How does a small helical protein hold on to a surface of strands and loops, where aromatic and aliphatic side chains lie among charges and backbone groups? Covering the greasy patches releases water, but any polar group buried along the way needs a new partner. That is the problem posed by this site on a DUF3876 domain-containing protein from Bacteroides.

Target sequence: MKANRRFPVRNICGSWKSNLHSPPVQVFHDGRNFCLAIIYHPDTVIVNKIQQTGRGVSVDLFGEILLGYDEEKDILYLSTEGEYVRTDEL

Starting design, a 91-residue minibinder: MSISMTSLKERYIKNKRKSEAEQAFEVLNYYLDELEEGIKEKDSEKFKYNFGKIMSLFKVMDEKDWEELEKLLKEHGFFERLKELMERFNQ

Here is the predicted structure of the unmutated complex.
Amino acid sequence: MKANRRFPVRNICGSWKSNLHSPPVQVFHDGRNFCLAIIYHPDTVIVNKIQQTGRGVSVDLFGEILLGYDEEKDILYLSTEGEYVRTDEL
Amino acid sequence: MSISMTSLKERYIKNKRKSEAEQAFEVLNYYLDELEEGIKEKDSEKFKYNFGKIMSLFKVMDEKDWEELEKLLKEHGFFERLKELMERFNQ
């Protein structure tokens, strides 16, 4: 199994860039919840809280986006956006 | 493109005040801009990807949000611009 749909959300905090055409994302803790931001443009950033349910880790951004994480390779997967690699620019 | 943590927290607060349709409208305009960039760069995969994102977003919008979104799209000429970009892509 390359990626797990159940994982500690704190492990995916940080900045992520797409290998293809998807906008970059950032995962952060806002003091109450872990949140995912999709950064379409400096003026268009869409943010919502990350949820953990029976279906796994997800975020509701124009429908359900399921999150997967490959801990060995440090690859984040978003069901609607594809594969992401971590960037060190925070 | 780098966004500070403070800016992200401010954006989260602003997003909570916007309707789902208003947020979707902003994202759809981004996708249109990416369609045009795909044409200019002769990057057909970029065009096809972002076109698919537009169609997917329309499919997932709740019926009650769709009424508001459709008004925004019509008022701003969204469908006309999409048609023009599709025609340019197929030339």
């Amino acid at each position: 199994m390359k990626a797990n749909r159940r994982f500690p959300v704190r492990n995916i905090c940080g900045s992520w860039k797409s290998n293809l055409h998807s906008p970059p994302v950032q995962v952060f803790h806002d003091g109450r919840n872990f949140c995912l931001a999709i950064i379409y443009h400096p003026d268009t950033v869409i943010v919502n809280k990350i949820q953990q349910t029976g279906r796994g880790v997800s975020v509701d951004l124009f429908g359900e986006i399921l999150l997967g994480y490959d801990e060995e390779k440090d690859i984040l997967y978003l069901s609607t956006e594809g594969e992401y690699v971590r960037t060190d620019e925070l | 493109m780098s966004i500070s943590m403070t800016s992200l927290k401010e954006r989260y607060i602003k997003n909570k005040r916007k309707s789902e349709a208003e947020q979707a409208f902003e994202v759809l305009n981004y996708y249109l801009d990416e369609l045009e960039e795909g044409i200019k760069e002769k990057d057909s995969e970029k065009f096809k990807y972002n076109f698919g994102k537009i169609m997917s977003l329309f499919k997932v919008m709740d019926e009650k949000d769709w009424e508001e979104l459709e008004k925004l799209l019509k008022e701003h000429g969204f469908f006309e611009r999409l048609k023009e970009l599709m025609e340019r892509f197929n030339q």

All structures and outcomes here come from computer models, and none has been checked by experiment. Each candidate is built on and compared with the baseline, the best design so far. Residues belong to the binder unless marked as the target's.

## Candidate 1: positions 20, 24 and 60

Which direction does binding move with E20Y+A24L+V60L?

Result: Downward, in the prediction. Glu20 and Ala24 in helix 2 and Val60 in helix 3 all rest against target Phe62. Tyr20 and Leu24 keep that contact, but Leu60 only grazes the ring. Three larger side chains may be more than this space comfortably holds.

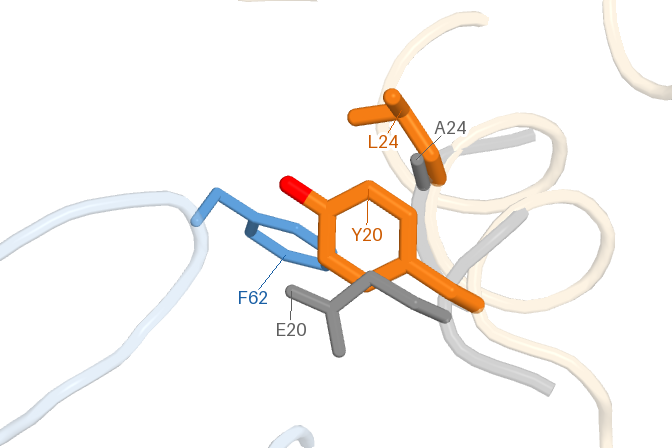
E20Y and A24L beside target Phe62, with old side chains gray, new ones orange and target residues blue, as in all close-ups. Only one of the repeated predictions is pictured each time, with dashes for its possible hydrogen bonds; some don't hold up in repeat predictions, and the text doesn't count them.

## Candidate 2: positions 30 and 61

Would you expect Y30F+M61Y to destabilise the binder–target complex?

Result: Yes, the complex is likely destabilised. In helix 2, Phe30 keeps the tyrosine's contact with target Tyr40 and adds target His41, while loop residue 61 skims target Phe62 before and after. Tyr49 gains backbone hydrogen bonds, but Glu20 comes close to target Asp60. That repulsion or the missing hydroxyl could contribute.

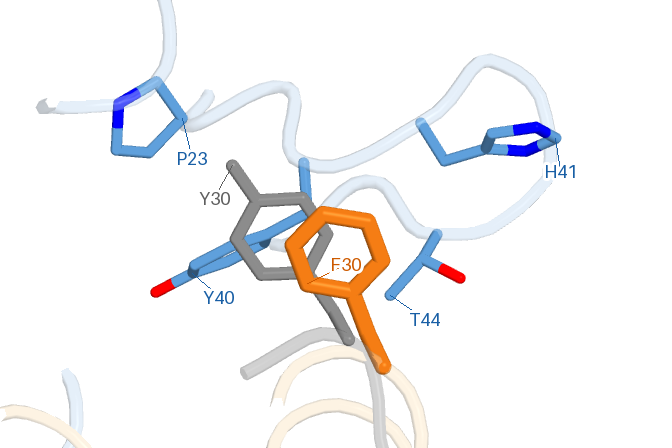
Y30F with target Pro23, Tyr40 and His41.

## Candidate 3: positions 11 and 30

If R11K+Y30W were adopted, would it be worth keeping for binding purposes?

Result: No, predicted binding declines. Lys11 in helix 1 reproduces the arginine's contact with target Val45 and its hydrogen bond to the backbone of target Pro42. Trp30 stays on target Tyr40, adds a hydrogen bond to its backbone and reaches target Pro23. These contacts do not explain the decline.

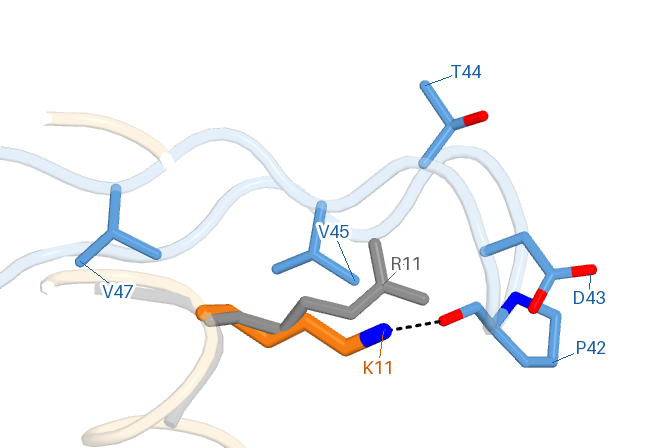
R11K with target Pro42 and Val45.

## Candidate 4: positions 1 and 11

True or false: M1N+R11Q would boost the binder's affinity for the target.

Result: True, computed affinity goes up. The terminal residue moves from target Pro42 to target Leu90. Gln11 stays against target Val45 but gives up the hydrogen bond to target Pro42. A neutral side chain may be easier to bury beside valine, though either edit could be responsible. Both enter the baseline.

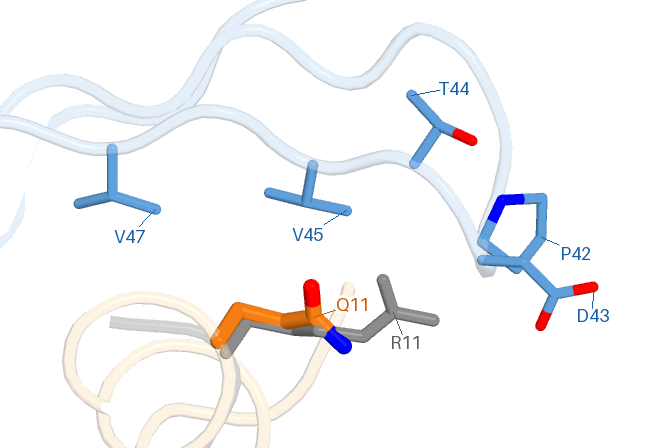
R11Q with target Pro42 and Val45.

## Candidate 5: positions 50 and 60

Would the binder bind better or worse after N50H+V60A?

Result: Neither; it is predicted to be similar. In helix 3, Asn50 has no lasting contact, and His50 just brushes target His21. Ala60 loses most of the valine's contact with target Phe62. A small gain and a small loss may cancel, or neither may matter much. The baseline stands.

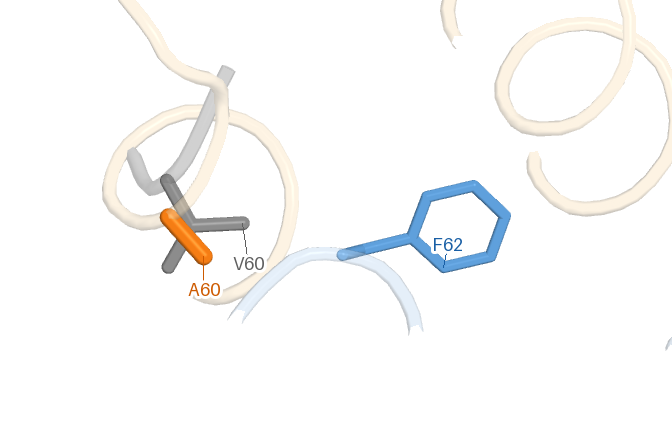
V60A beside target Phe62.

## Candidate 6: positions 30 and 45

How would you characterise the impact of Y30S+E45M on the bound state?

Result: The modelled bound state is strongly destabilised. In the baseline, Tyr30 lies against target Tyr40 and His41, whereas Glu45 in helix 3 hardly reaches target His21. The candidate cannot be placed reliably, so its new contacts are unknown. Losing the ring is the likelier cause, since serine cannot cover the same surface.

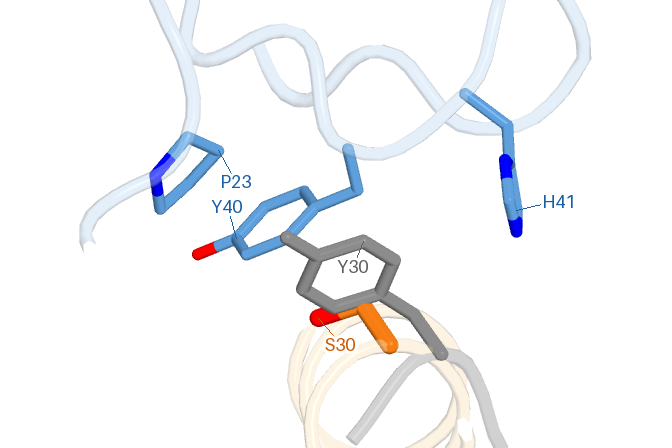
Y30S laid onto the baseline's pose, with target Pro23, Tyr40 and His41.

## Candidate 7: positions 3 and 9

Which direction does binding move with I3H+K9V?

Result: Nowhere; predicted binding stays flat. Loop residue Ile3 sits on target Ile39, while His3 only skims it and target Gln26. In helix 1, Lys9 lies against target Asp30 and hydrogen-bonds to its backbone, while Val9 merely brushes it and target Phe28. Both contacts loosen without evident cost, suggesting that they are peripheral.

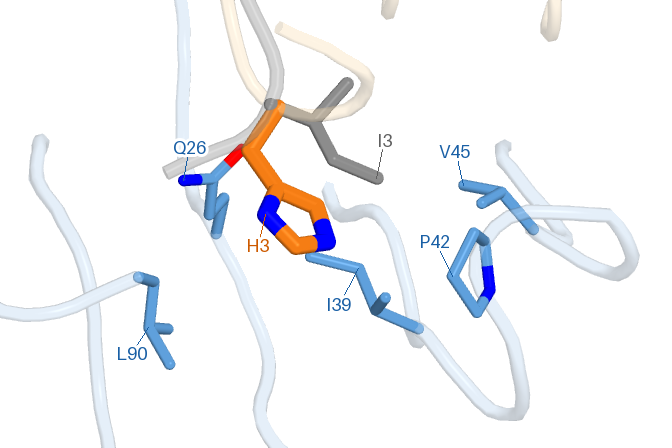
I3H with target Gln26 and Ile39.

## Candidate 8: positions 1, 30 and 53

Would you expect N1I+Y30N+K53R to destabilise the complex?

Result: Yes, it is predicted to be severely destabilised. The edits replace Asn1 beside target Leu90, the Tyr30 ring, and Lys53 in helix 3, which forms a salt bridge with target Glu81 and a hydrogen bond to the backbone of target Thr80. No trustworthy pose emerges. Arginine keeps the charge but may fit differently; still, the feature shared with candidate 6 is a small polar residue at 30.

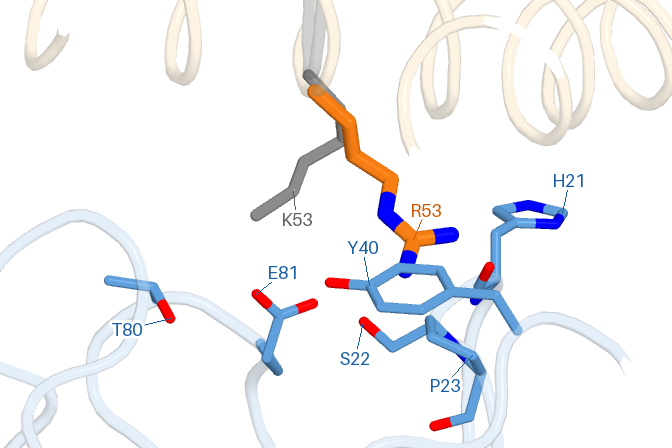
K53R laid onto the baseline's pose, with target Thr80 and Glu81.

## Candidate 9: positions 5 and 49

If M5G+Y49F were adopted, would it be worth keeping for binding purposes?

Result: Not especially; computed binding barely changes. Gly5 in helix 1 gives up the methionine's contact with target Phe28. In helix 3, Phe49 loses the hydrogen bond to target Ser22 but lies against both it and target His21, and Leu57 meets target Phe62. The hydroxyl at 49 appears dispensable here.

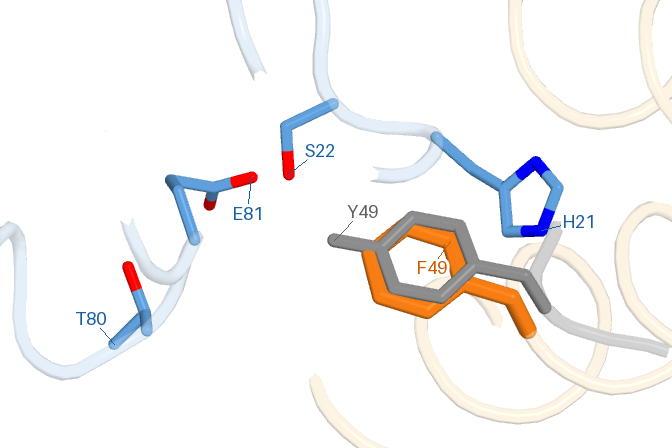
Y49F with target His21 and Ser22.

## Candidate 10: positions 12 and 49

True or false: Y12M+Y49N would raise the binder's affinity.

Result: False; predicted affinity goes down. Met12 in helix 1 stays on target Val47 and trades target Cys35 for target Phe28. Asn49 holds neither target His21 nor Ser22, and several contacts shift elsewhere. Since the previous candidate tolerates phenylalanine, the missing ring at 49 is a plausible cause, although Met12 may share the blame.

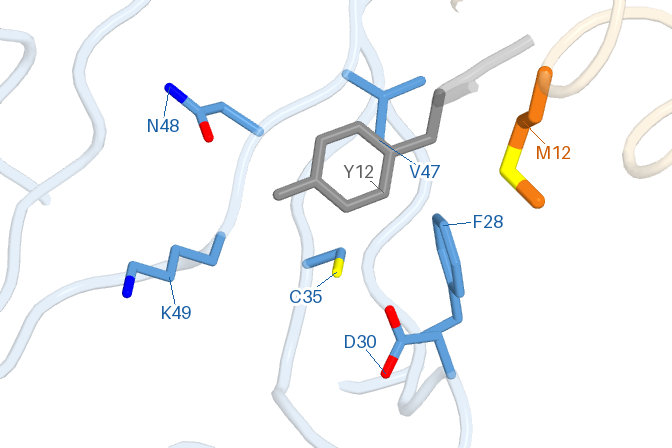
Y12M with target Phe28, Cys35 and Val47.

## Candidate 11: positions 20 and 24

Would the binder bind better or worse after E20Y+A24F?

Result: Worse, according to the model. Both new rings meet target Phe62, as the old side chains do, but Val60 loses its contact there while Leu57 gains one. As in candidate 1, bulk at 20 and 24 seems to rearrange the packing unprofitably. Both candidates contain Tyr20, so we cannot tell which position objects.

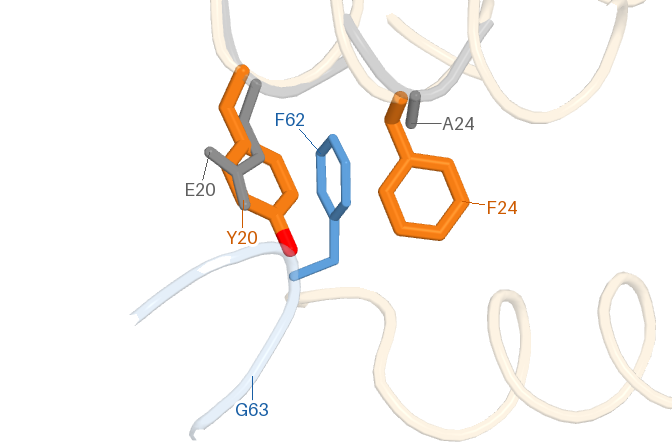
E20Y and A24F with target Phe62 and Gly63.

## Candidate 12: positions 11 and 49

How would you characterise the impact of Q11V+Y49L on the bound state?

Result: The bound state is predicted to be destabilised. Val11 keeps the contact with target Val45, but Leu49 lets go of target His21 and Ser22. Among other shifts, Lys53 loses its hydrogen bond to target Thr80. Read alongside candidate 10, this suggests that position 49 needs a flat ring, with hydrophobicity alone falling short.

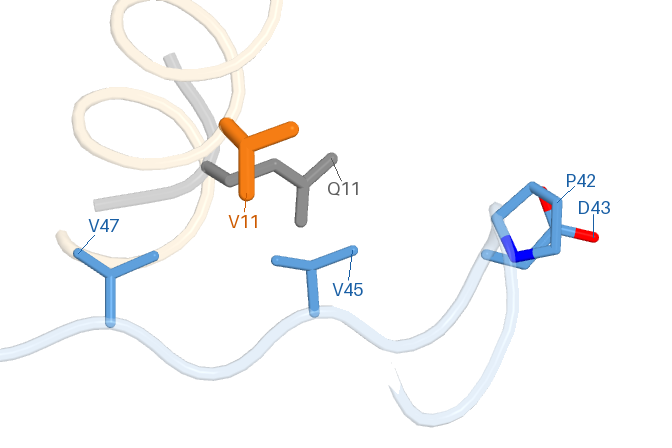
Q11V with target Val45 and Val47.

## Candidate 13: positions 11 and 50

Which direction does binding move with Q11F+N50H?

Result: Upward, in the prediction. Phe11 covers target Asp43 as well as Val45, offering a broad nonpolar face. Unlike the asparagine, His50 settles against target His21 and hydrogen-bonds to its backbone. The same edit brings no net gain in candidate 5, but its partner and contacts differ there, so the credit remains shared. Both edits are carried forward.

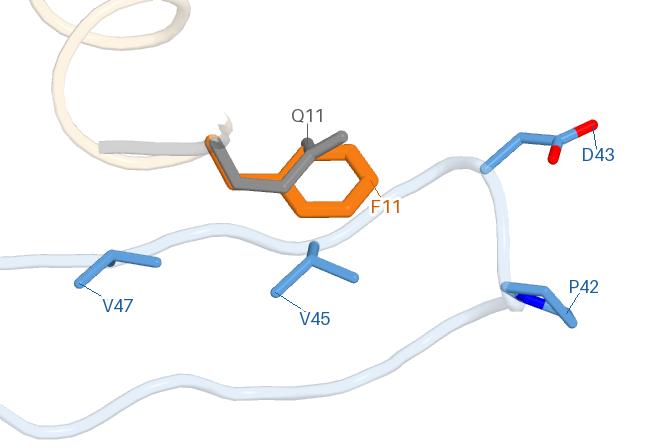
Q11F with target Asp43 and Val45.

## Candidate 14: positions 15, 56 and 57

Would you expect N15T+S56R+L57I to destabilise the complex?

Result: No, complex stability likely stays the same. In helix 1, Asn15 hydrogen-bonds to the backbone of target Val45 and Val47 and touches target Ile46; Thr15 keeps only the bond to target Val47. In helix 3, Ser56 and Leu57 have no stable contacts, whereas Arg56 reaches target Thr80 and the backbone of target Phe62, and Ile57 meets that ring. Gains and losses may balance, and the baseline stands.

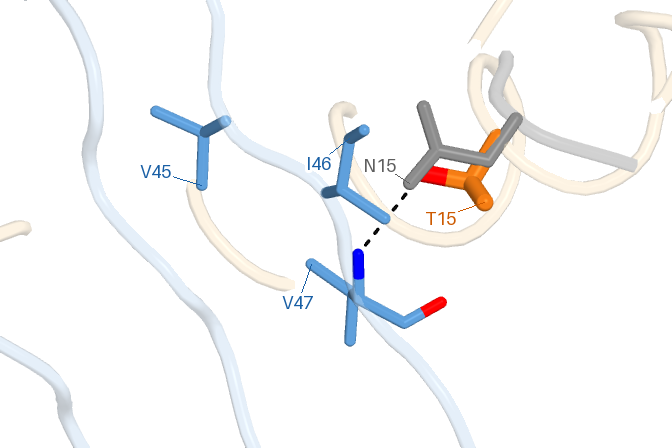
N15T with target Val45, Ile46 and Val47.

## Candidate 15: positions 9, 56 and 57

If K9E+S56R+L57I were adopted, would it be worth keeping for binding purposes?

Result: No, modelled binding declines. Arg56 makes the same contacts as in candidate 14, though Ile57 now only grazes target Phe62. Lys9 lies against target Asp30, while Glu9 scarcely reaches it. Since the candidate with neutral Val9 holds level, placing an acid near an acid is a more plausible problem than losing the lysine.

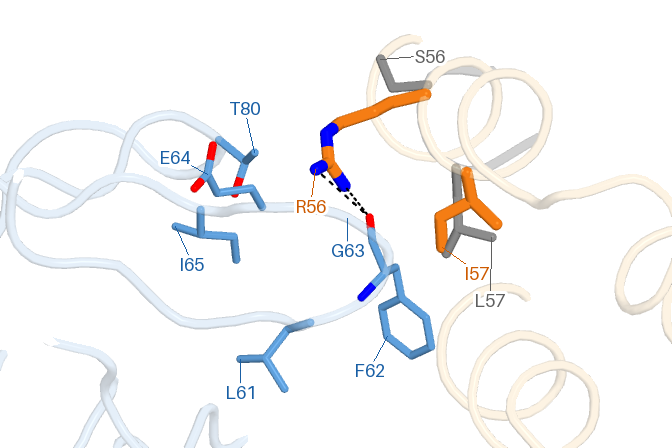
S56R and L57I with target Phe62 and Thr80.

## Candidate 16: positions 3 and 60

True or false: I3L+V60A would strengthen binding.

Result: False; predicted affinity stays level. Leu3 preserves the contact with target Ile39 and the main-chain hydrogen bond to target Gln26, and adds target Val45. Ala60 again withdraws from target Phe62. Two level candidates now contain Ala60, suggesting that the valine contributes little.

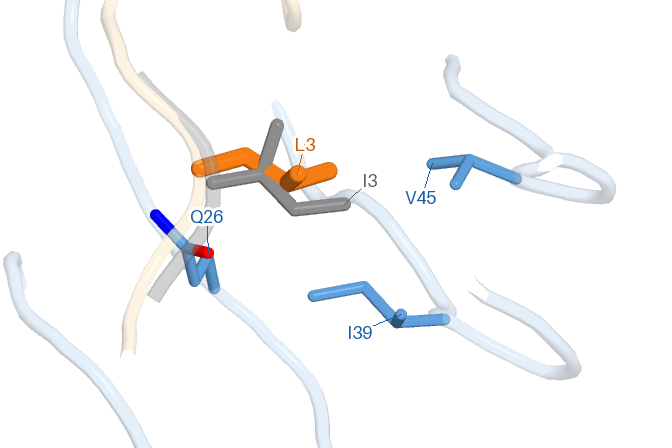
I3L with target Gln26, Ile39 and Val45.

## Candidate 17: positions 12, 15 and 56

Would the binder bind better or worse after Y12A+N15T+S56R?

Result: Better, the model predicts. Tyr12 spans target Cys35, Val47 and Asn48, while Ala12 touches only target Val47. Thr15 and Arg56 bond to target backbone as in candidate 14, and Leu57 meets target Phe62. That level candidate differs only in having Tyr12 and Ile57, so Ala12, Leu57 or both make the difference. Perhaps a small residue at 12 lets the helix seat more comfortably. All three edits join the baseline.

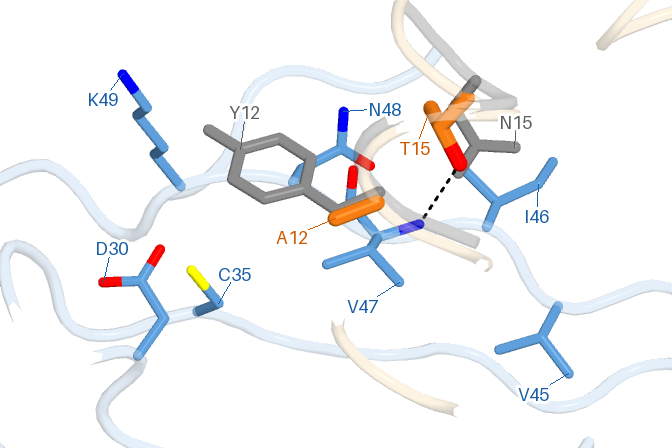
Y12A and N15T with target Cys35, Val47 and Asn48.

## Candidate 18: positions 8 and 33

How would you characterise the impact of L8F+D33A on the bound state?

Result: The computed bound state is greatly destabilised. In helix 1, Phe8 keeps the leucine's contact with target Phe28 and adds target Ala37. In helix 2, Ala33 cannot make the aspartate's hydrogen bond to target His41. Some contacts appear elsewhere, but Ile3 loses its main-chain bond to target Gln26. The larger ring may displace the binder's N-terminus, the bond to target His41 may be important, or both.

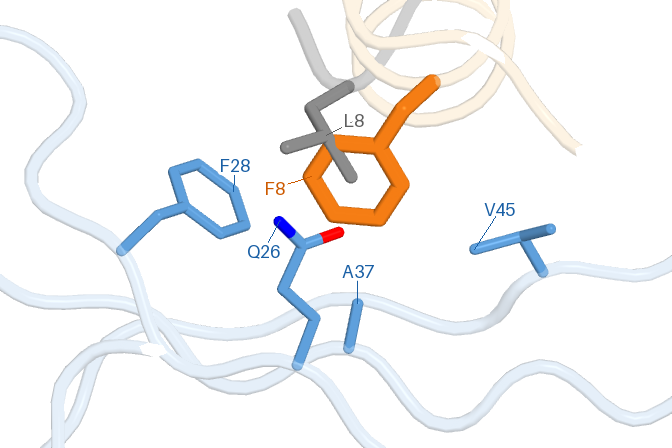
L8F with target Gln26, Phe28 and Ala37.

## What does this target want?

The best design is candidate 17, which carries M1N+R11F+Y12A+N15T+N50H+S56R relative to the start. It is predicted to bind far better than the starting design, with a confidently modelled interface.

Final sequence: NSISMTSLKEFAIKTKRKSEAEQAFEVLNYYLDELEEGIKEKDSEKFKYHFGKIMRLFKVMDEKDWEELEKLLKEHGFFERLKELMERFNQ

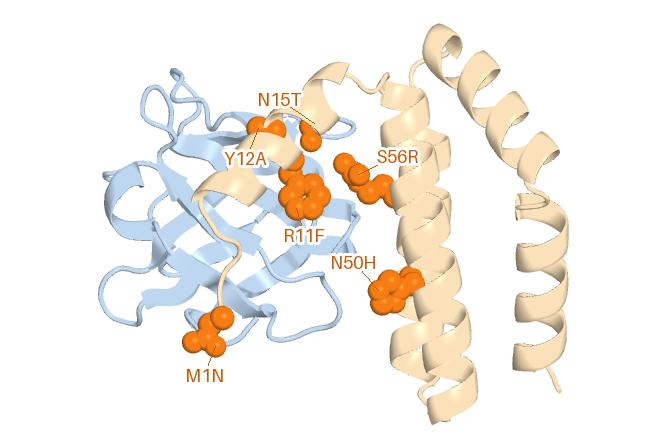
The whole final complex, with the target pale blue, the binder pale orange and side chains that differ from the start as orange spheres.

Because the edits come in groups, the advice for any one position is an inference. The predictions favour aromatic rings at three places: tyrosine at 30 against target Pro23, Tyr40 and His41; tyrosine or phenylalanine at 49 against target His21 and Ser22; and phenylalanine at 11 over target Asp43 and Val45. Around target Phe62, they favour keeping Glu20 and Ala24, with Val27 and Leu57 also lining the ring. On the target's strands, the preferred design sets Leu8 against target Phe28 and a small Ala12 against target Val47.

Its polar side chains have definite partners. Thr15, His50 and Arg56 bond to the backbone of target Val47, His21 and Phe62 respectively, Asp33 bonds to target His41, and Lys53 pairs with target Glu81. Positions 3, 5 and 60 look more forgiving.

Above all, the predictions disfavour a small polar residue at 30, and the pairing of a bulkier residue at 8 with the loss of Asp33. They also argue against removing the ring at 49, enlarging 20 and 24 together, and placing a negative charge at 9 near target Asp30.